Minibinder design against a clostridial Se/S carrier-like domain

The target was a putative Se/S carrier protein-like domain-containing protein from Clostridia. The binder was a helical minibinder of 91 residues.

Target sequence: MRADTYYMLSFESTHEAIAAQRRFKDRVPVCVMPTLRAVQAGCGISLRVEAQDAKKLKAAIPNGLEAGWRLFWVQGGAPVKIEAEDL

Starting binder: SAKKQIEKIFKEKEKEVKKIIKEGRKKEGDGEEDIIKLHEILLNMMDELLDIADAAKSKKEKKEAKELADENADEIKKEIDEFIKEKEAAQ

The predicted pose of the binder on its target:
Amino acid sequence: MRADTYYMLSFESTHEAIAAQRRFKDRVPVCVMPTLRAVQAGCGISLRVEAQDAKKLKAAIPNGLEAGWRLFWVQGGAPVKIEAEDL
Amino acid sequence: SAKKQIEKIFKEKEKEVKKIIKEGRKKEGDGEEDIIKLHEILLNMMDELLDIADAAKSKKEKKEAKELADENADEIKKEIDEFIKEKEAAQ
């Protein structure tokens, strides 16, 4: 774990995670992480975005989150759901 | 060909995934570090495979290559999910 505060973007499926990673390639630095258990039981894949990259993330989702995406602000491992407008 | 390149990469990545899972079964704990690494391999492999498929010269070859890439990703995801379930059961 690199920093204890960051954004986590979670998806309903692996295909959504792959599509998001490709969409963000060369635009938003992201790291793959397992979805935090507080958010989802089971085998979820999420993308981690560092706090300093919030503006890049906002620019990459100009129409907001896609259906099925969820965005979280994570502090000390504790996720709080936020909306794209909160970036 | 796109299909042959995809098959070669898949074979290599599946071998790496199986090795991590085999060694991870010997470890105590919830497997978090290995699970993160396995998911990174999956998504990075898929990115490589889709780049290869996108570079294919014909629409037919692109479609076939993308279908193969999707099948390969699903196979590795199943292996990762089995490992995760094993670690959860051991807790």

The target's site comprised helical residues (Thr14, His15, Ala17, Ile18, Gln21, Arg22), strand residues (Val32, Met33, Pro34, Ile45) and loop residues (Arg37, Cys43, Gly44). The binder faced it with its second and third helices. All structures and binding effects described here were computed, and none was measured in an experiment.

Trial 1. Binder leucine 43 was changed to isoleucine. The leucine had packed against the target's Ile18, Gln21, Val32 and Ile45, with a backbone hydrogen bond to Gln21. The mutation was predicted to diminish binding. Isoleucine reached target Ala17 but lost Gln21, and the pose shifted, weakening ties to Arg22 and Lys25. Branching close to the backbone probably fitted this spot less well.

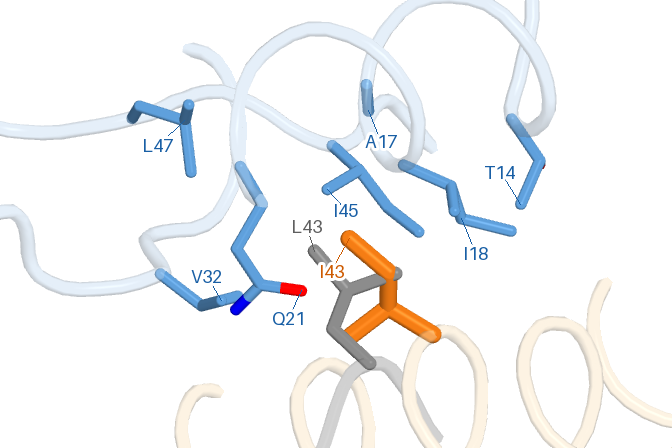
Leucine 43 to isoleucine near target Ile18, Gln21, Val32 and Ile45, with the old side chain gray, the new one orange and target residues blue. These views use one predicted model apiece and draw its polar contacts as dashes; some don't hold up in repeat predictions, and the text doesn't count them.

Trial 2. Binder glutamate 40, which grazed target Val32, became arginine, and aspartate 54, salt-bridged to target Arg22, became glutamine. The pair ranked worse than the starting design. Arg40 still only brushed Val32, and Gln54 held no lasting contact. The lost charge pair may have mattered, though the two effects could not be separated.

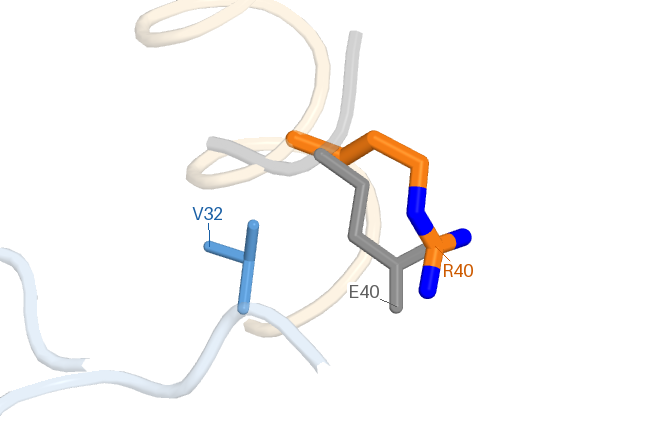
Glutamate 40 to arginine, beside target Val32.

Trial 3. The mutation was lysine 77 to arginine, at a third-helix position lightly touching the target's Thr14 and Cys43. It was predicted to be strongly deleterious, and the binder could no longer be placed reliably. The bulkier guanidinium group may have been hard to accommodate, but such faint original contacts hardly explained the size of the loss.

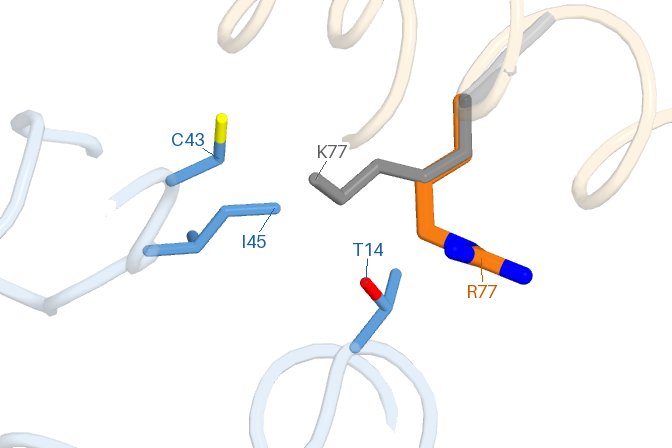
Lysine 77 to arginine, laid onto the earlier pose, with target Thr14, Cys43 and Ile45.

Trial 4. Binder asparagine 44, at the fringe of target Gln21, went to isoleucine, and lysine 77, near target Thr14 and Cys43, went to glutamate. The prediction was roughly neutral, so the starting design stayed. Glu77 hydrogen-bonded to Thr14, while Ile44 made no regular contact. Binder Leu43 lost its bond to Gln21 and Ile84 left Cys43, perhaps offsetting the gain. Position 77 apparently did not require a positive charge.

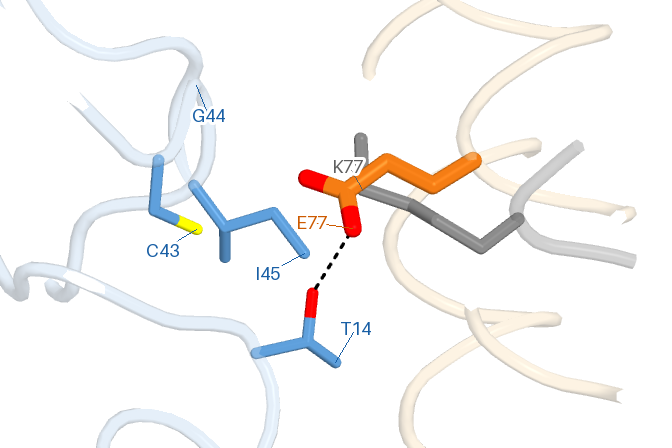
Lysine 77 to glutamate, with target Thr14, Cys43, Gly44 and Ile45.

Trial 5. Binder aspartate 47 was changed to tyrosine. The aspartate had formed salt bridges with the target's Arg22 and Lys25 and a backbone hydrogen bond with Arg22. This variant came out far behind in the prediction, with no trustworthy pose. A large neutral ring probably could not replace a compact acid facing two basic side chains.

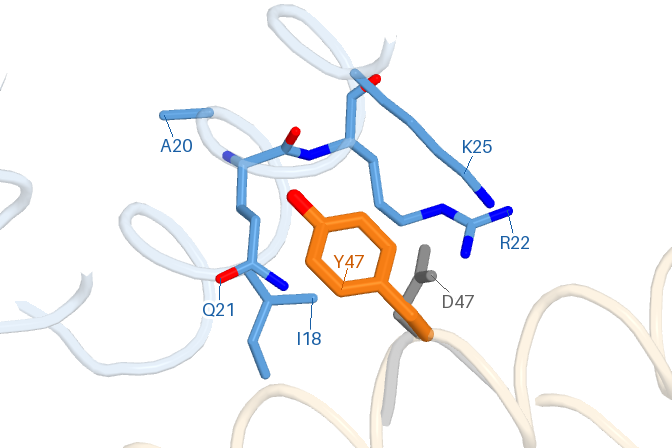
Aspartate 47 to tyrosine, laid onto the earlier pose, with target Ile18, Gln21, Arg22 and Lys25.

Trial 6. Aspartate 47, the partner of target Arg22 and Lys25, became glutamate, while aspartate 70, just within reach of target His15, became valine. Together they were expected to reduce affinity sharply. No dependable binding arrangement emerged. Since glutamate kept the charge, side-chain length may have mattered at position 47, although the valine could also have been responsible.

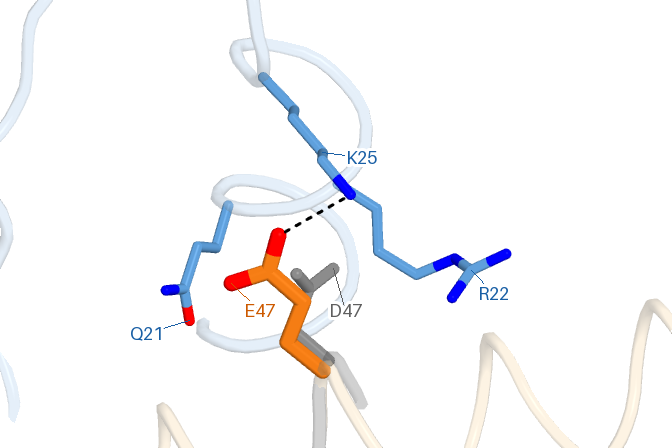
Aspartate 47 to glutamate, with target Gln21, Arg22 and Lys25.

Trial 7. This trial combined leucine 43 to aspartate with aspartate 51 to lysine. The leucine had lain against the target's Ile18, Gln21, Val32 and Ile45, and the aspartate had paired with its Arg22 and Lys25. The variant ranked far worse, and its placement was uncertain. Either mutation could have done this, since one put a charge against a nonpolar patch and the other set a base opposite basic residues.

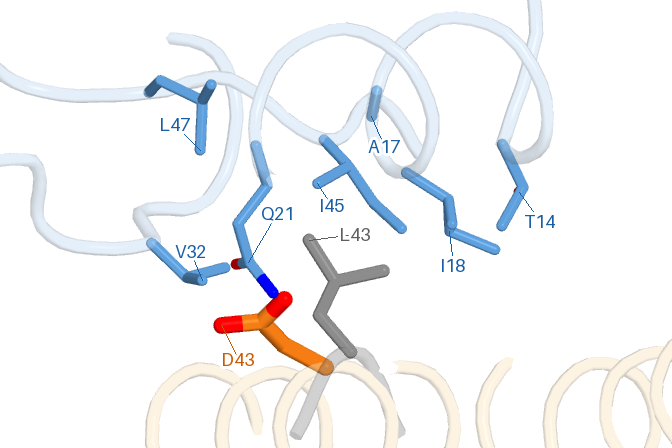
Leucine 43 to aspartate, laid onto the earlier pose, with target Ala17, Ile18, Gln21, Val32 and Ile45.

Trial 8. Binder histidine 39, resting on target Ile45, was changed to methionine, and isoleucine 84, resting on target Cys43, to threonine. The pair was predicted to boost binding greatly and became the running best. Met39 covered the target's Val32, Pro34 and Ile45, and Thr84 stayed on Cys43. Binder Asp70 gained a hydrogen bond to His15, although the salt bridges to Lys25 and the backbone bond to Gln21 disappeared. A flexible, nonpolar methionine plausibly suited the strand surface, but neither mutation was tested alone.

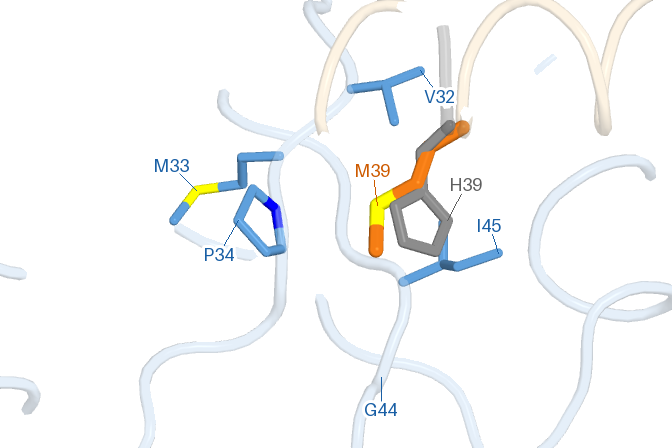
Histidine 39 to methionine, with target Val32, Met33, Pro34 and Ile45.

Trial 9. Methionine 39, on the target's Val32, Pro34 and Ile45, became phenylalanine, and leucine 42, on its Thr14, became proline. The result fell behind the running best in the prediction. Phe39 traded Val32 for Cys43, and Pro42 met Ile45. Binder Ile36 came off Pro34 and Thr84 off Cys43. Proline may have distorted the second helix, or the rigid ring may have fitted less well than methionine.

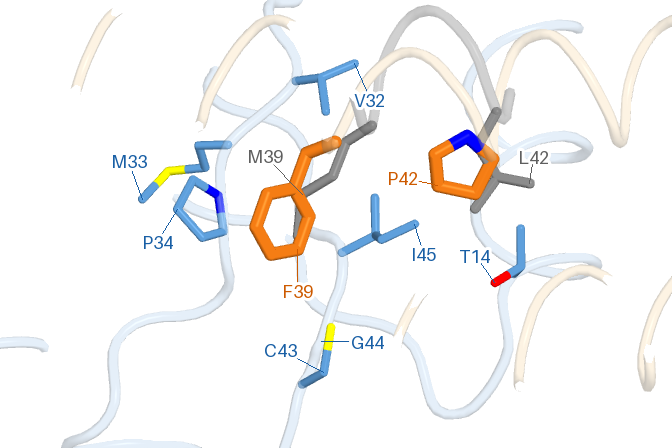
Methionine 39 to phenylalanine and leucine 42 to proline, with target Thr14, Val32, Pro34, Cys43 and Ile45.

Trial 10. Binder lysine 3 went to leucine and glutamate 71 to lysine, in the first and third helices respectively. Neither had been in regular contact with the target. Predicted binding was essentially unchanged, and the pair was not kept. The new side chains also stayed clear of the target, which likely explained the indifference.

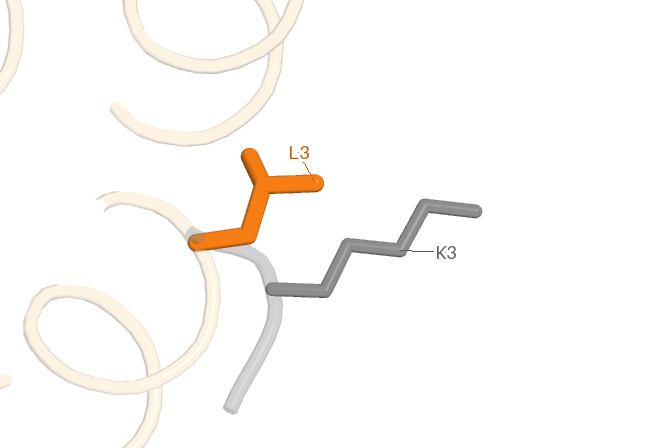
Lysine 3 to leucine, with no target residue close enough to draw.

Trial 11. Binder aspartate 54, which had no persistent target contact in the running best, was changed to glutamate. This was predicted to be neutral and was not carried forward. The longer acid found no partner either, suggesting that the position now lay outside the working interface.

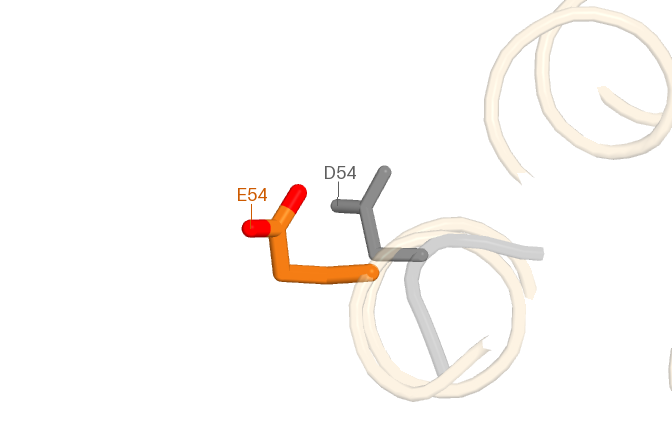
Aspartate 54 to glutamate, with no target residue in drawing range.

Trial 12. The mutations were leucine 50 to lysine and aspartate 70 to threonine. The leucine had skimmed the target's His15, Ile18 and Arg22, and the aspartate had hydrogen-bonded to His15. The combination was expected to reduce affinity. Lys50 lay against Arg22, bringing like charges together, and Thr70 did not keep the His15 bond. Both repulsion and the missing bond were plausible costs.

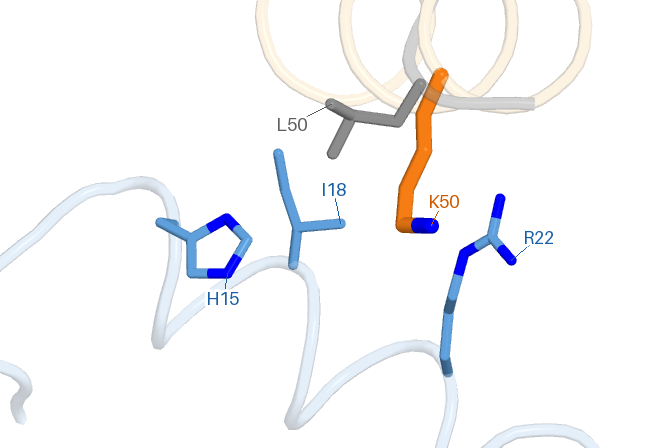
Leucine 50 to lysine, with target His15, Ile18 and Arg22.

Trial 13. Leucine 50, loosely touching target His15, Ile18 and Arg22, became phenylalanine, and glutamate 88, salt-bridged to target Arg37, became glycine. The design ranked worse. Phe50 packed against Ile18 and Arg22, and binder Asp47 regained Lys25, but Gly88 scarcely reached Arg37. Losing that side chain, and perhaps some helix stability, may have outweighed the added packing.

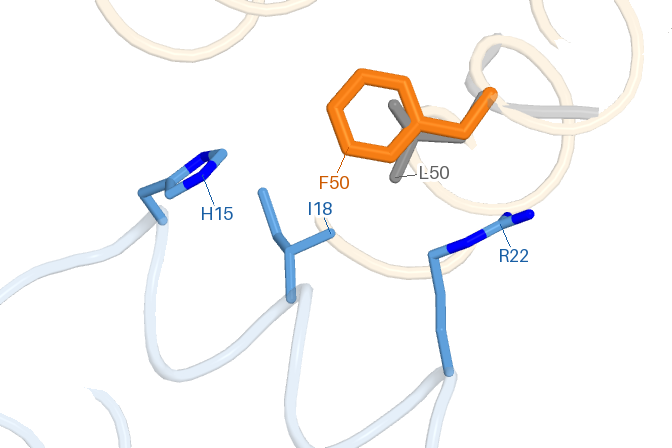
Leucine 50 to phenylalanine, with the old binder laid onto the new pose, beside target His15, Ile18 and Arg22.

Trial 14. Binder glutamine 5, on the first helix and without a target partner, was changed to glutamate. The predicted ranking hardly moved, and the running best stood. Glu5 made no lasting contact either, so its charge was presumably too remote to matter.

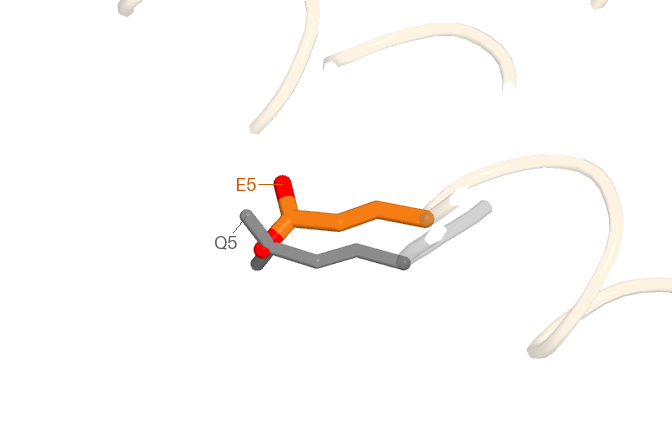
Glutamine 5 to glutamate, with no target residue near enough to show.

Trial 15. Binder isoleucine 35 went to glutamate and isoleucine 36 to leucine. Both had packed against target Pro34. A large loss of binding was predicted. Glu35 still lay on Pro34, but Leu36 only grazed Val32, Met33 and Pro34. Binder Glu40, Lys77 and Thr84 also lost packing, despite new contacts elsewhere. The proline ring probably favored close nonpolar cover, which either mutation could have spoiled.

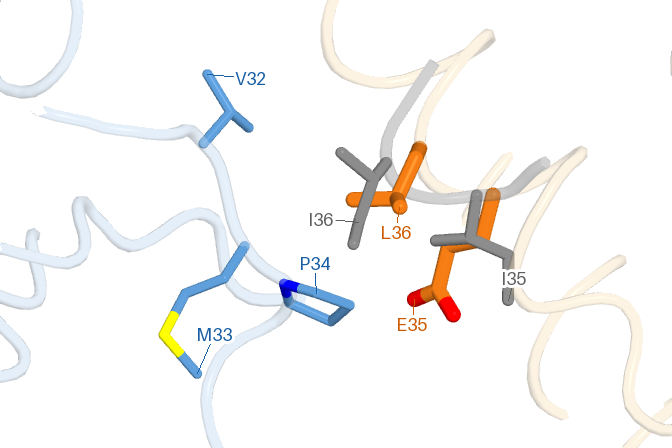
Isoleucine 35 to glutamate and isoleucine 36 to leucine, with target Val32, Met33 and Pro34.

Trial 16. Glutamate 40, lying on target Val32, became threonine, and glutamate 88, paired with target Arg37, became tyrosine. The variant came out ahead in the prediction and took over as the running best. Thr40 touched Val32 only lightly, Tyr88 packed against Arg37, and binder Lys85 gained contact with Cys43. An aromatic ring can lie favorably along an arginine, and removing an acid from beside a valine may also have helped.

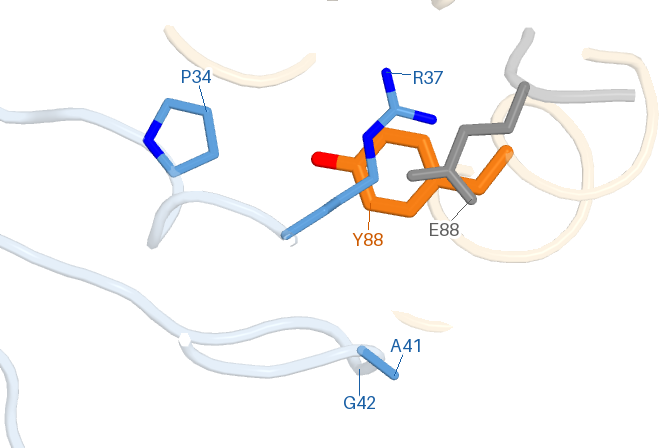
Glutamate 88 to tyrosine, with target Pro34, Arg37, Ala41 and Gly42.

Trial 17. Binder alanine 69, in the third helix and out of regular contact with the target, was changed to glycine. The mutation was predicted to be beneficial and joined the running best. Gly69 had no target partner either. Binder Met46 picked up Thr14, while Met39 lost Val32 and Leu43 lost Ile45. The helices may have settled differently, but the contacts did not explain the gain.

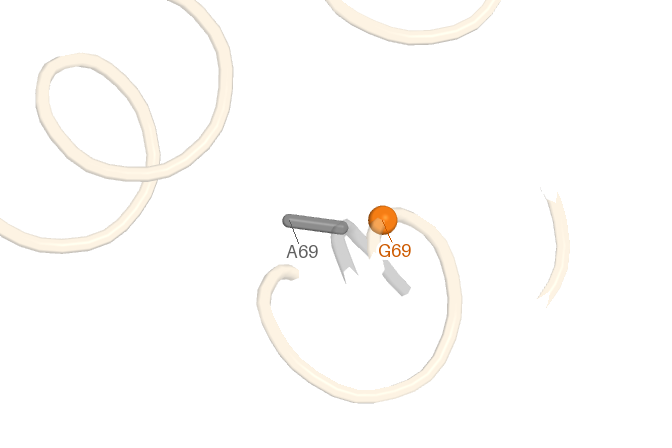
Alanine 69 to glycine, with no target residue close enough to draw.

Trial 18. Aspartate 54, marginally touching target Arg22, went to glutamate, and tyrosine 88, against target Arg37, went back to glutamate. The pair was predicted to be deleterious. Glu54 held no contact, while Glu88 packed against Arg37 and restored the salt bridge. Because the position 54 mutation had been neutral alone in an earlier design, losing the tyrosine was the likelier cause.

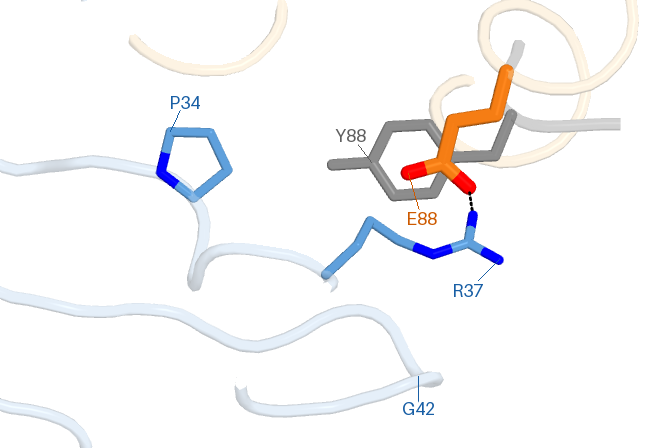
Tyrosine 88 to glutamate, with target Pro34, Arg37 and Gly42.

The best design overall came from trial 17. It carried histidine 39 to methionine, glutamate 40 to threonine, alanine 69 to glycine, isoleucine 84 to threonine and glutamate 88 to tyrosine. It ranked far better than the start, with a confidently predicted interface.

Final binder: SAKKQIEKIFKEKEKEVKKIIKEGRKKEGDGEEDIIKLMTILLNMMDELLDIADAAKSKKEKKEAKELGDENADEIKKEIDEFTKEKYAAQ

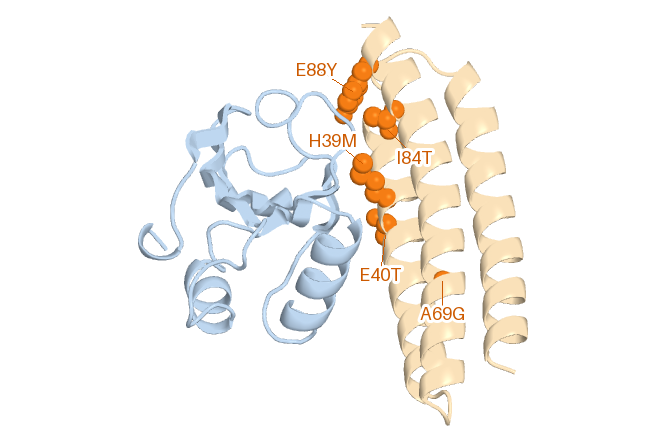
The final complex, with the target pale blue, the binder pale orange and side chains that differ from the start as orange spheres.

The predictions favored a nonpolar face on the binder's second helix: isoleucines 35 and 36 on target Pro34, methionine 39 on Pro34 and Ile45, leucine 43 on Ile18 and Gln21, and methionine 46 on Thr14, His15 and Ile18. Target Arg22 was best met by aspartates at 47 and 51, with leucine 50 alongside. On the third helix, the preferred design placed Asp70 at target His15, Lys77 on Ile45, and Asp81, Thr84 and Lys85 around Cys43. Opposite target Arg37, tyrosine appeared preferable to glutamate.

The clearest things to avoid, each predicted to be deleterious alone, were isoleucine at 43, tyrosine at 47 and arginine at 77. Evidence from paired mutations also argued, less directly, against acids on the nonpolar patch, lysines facing target Arg22, proline within the second helix and glycine at 88.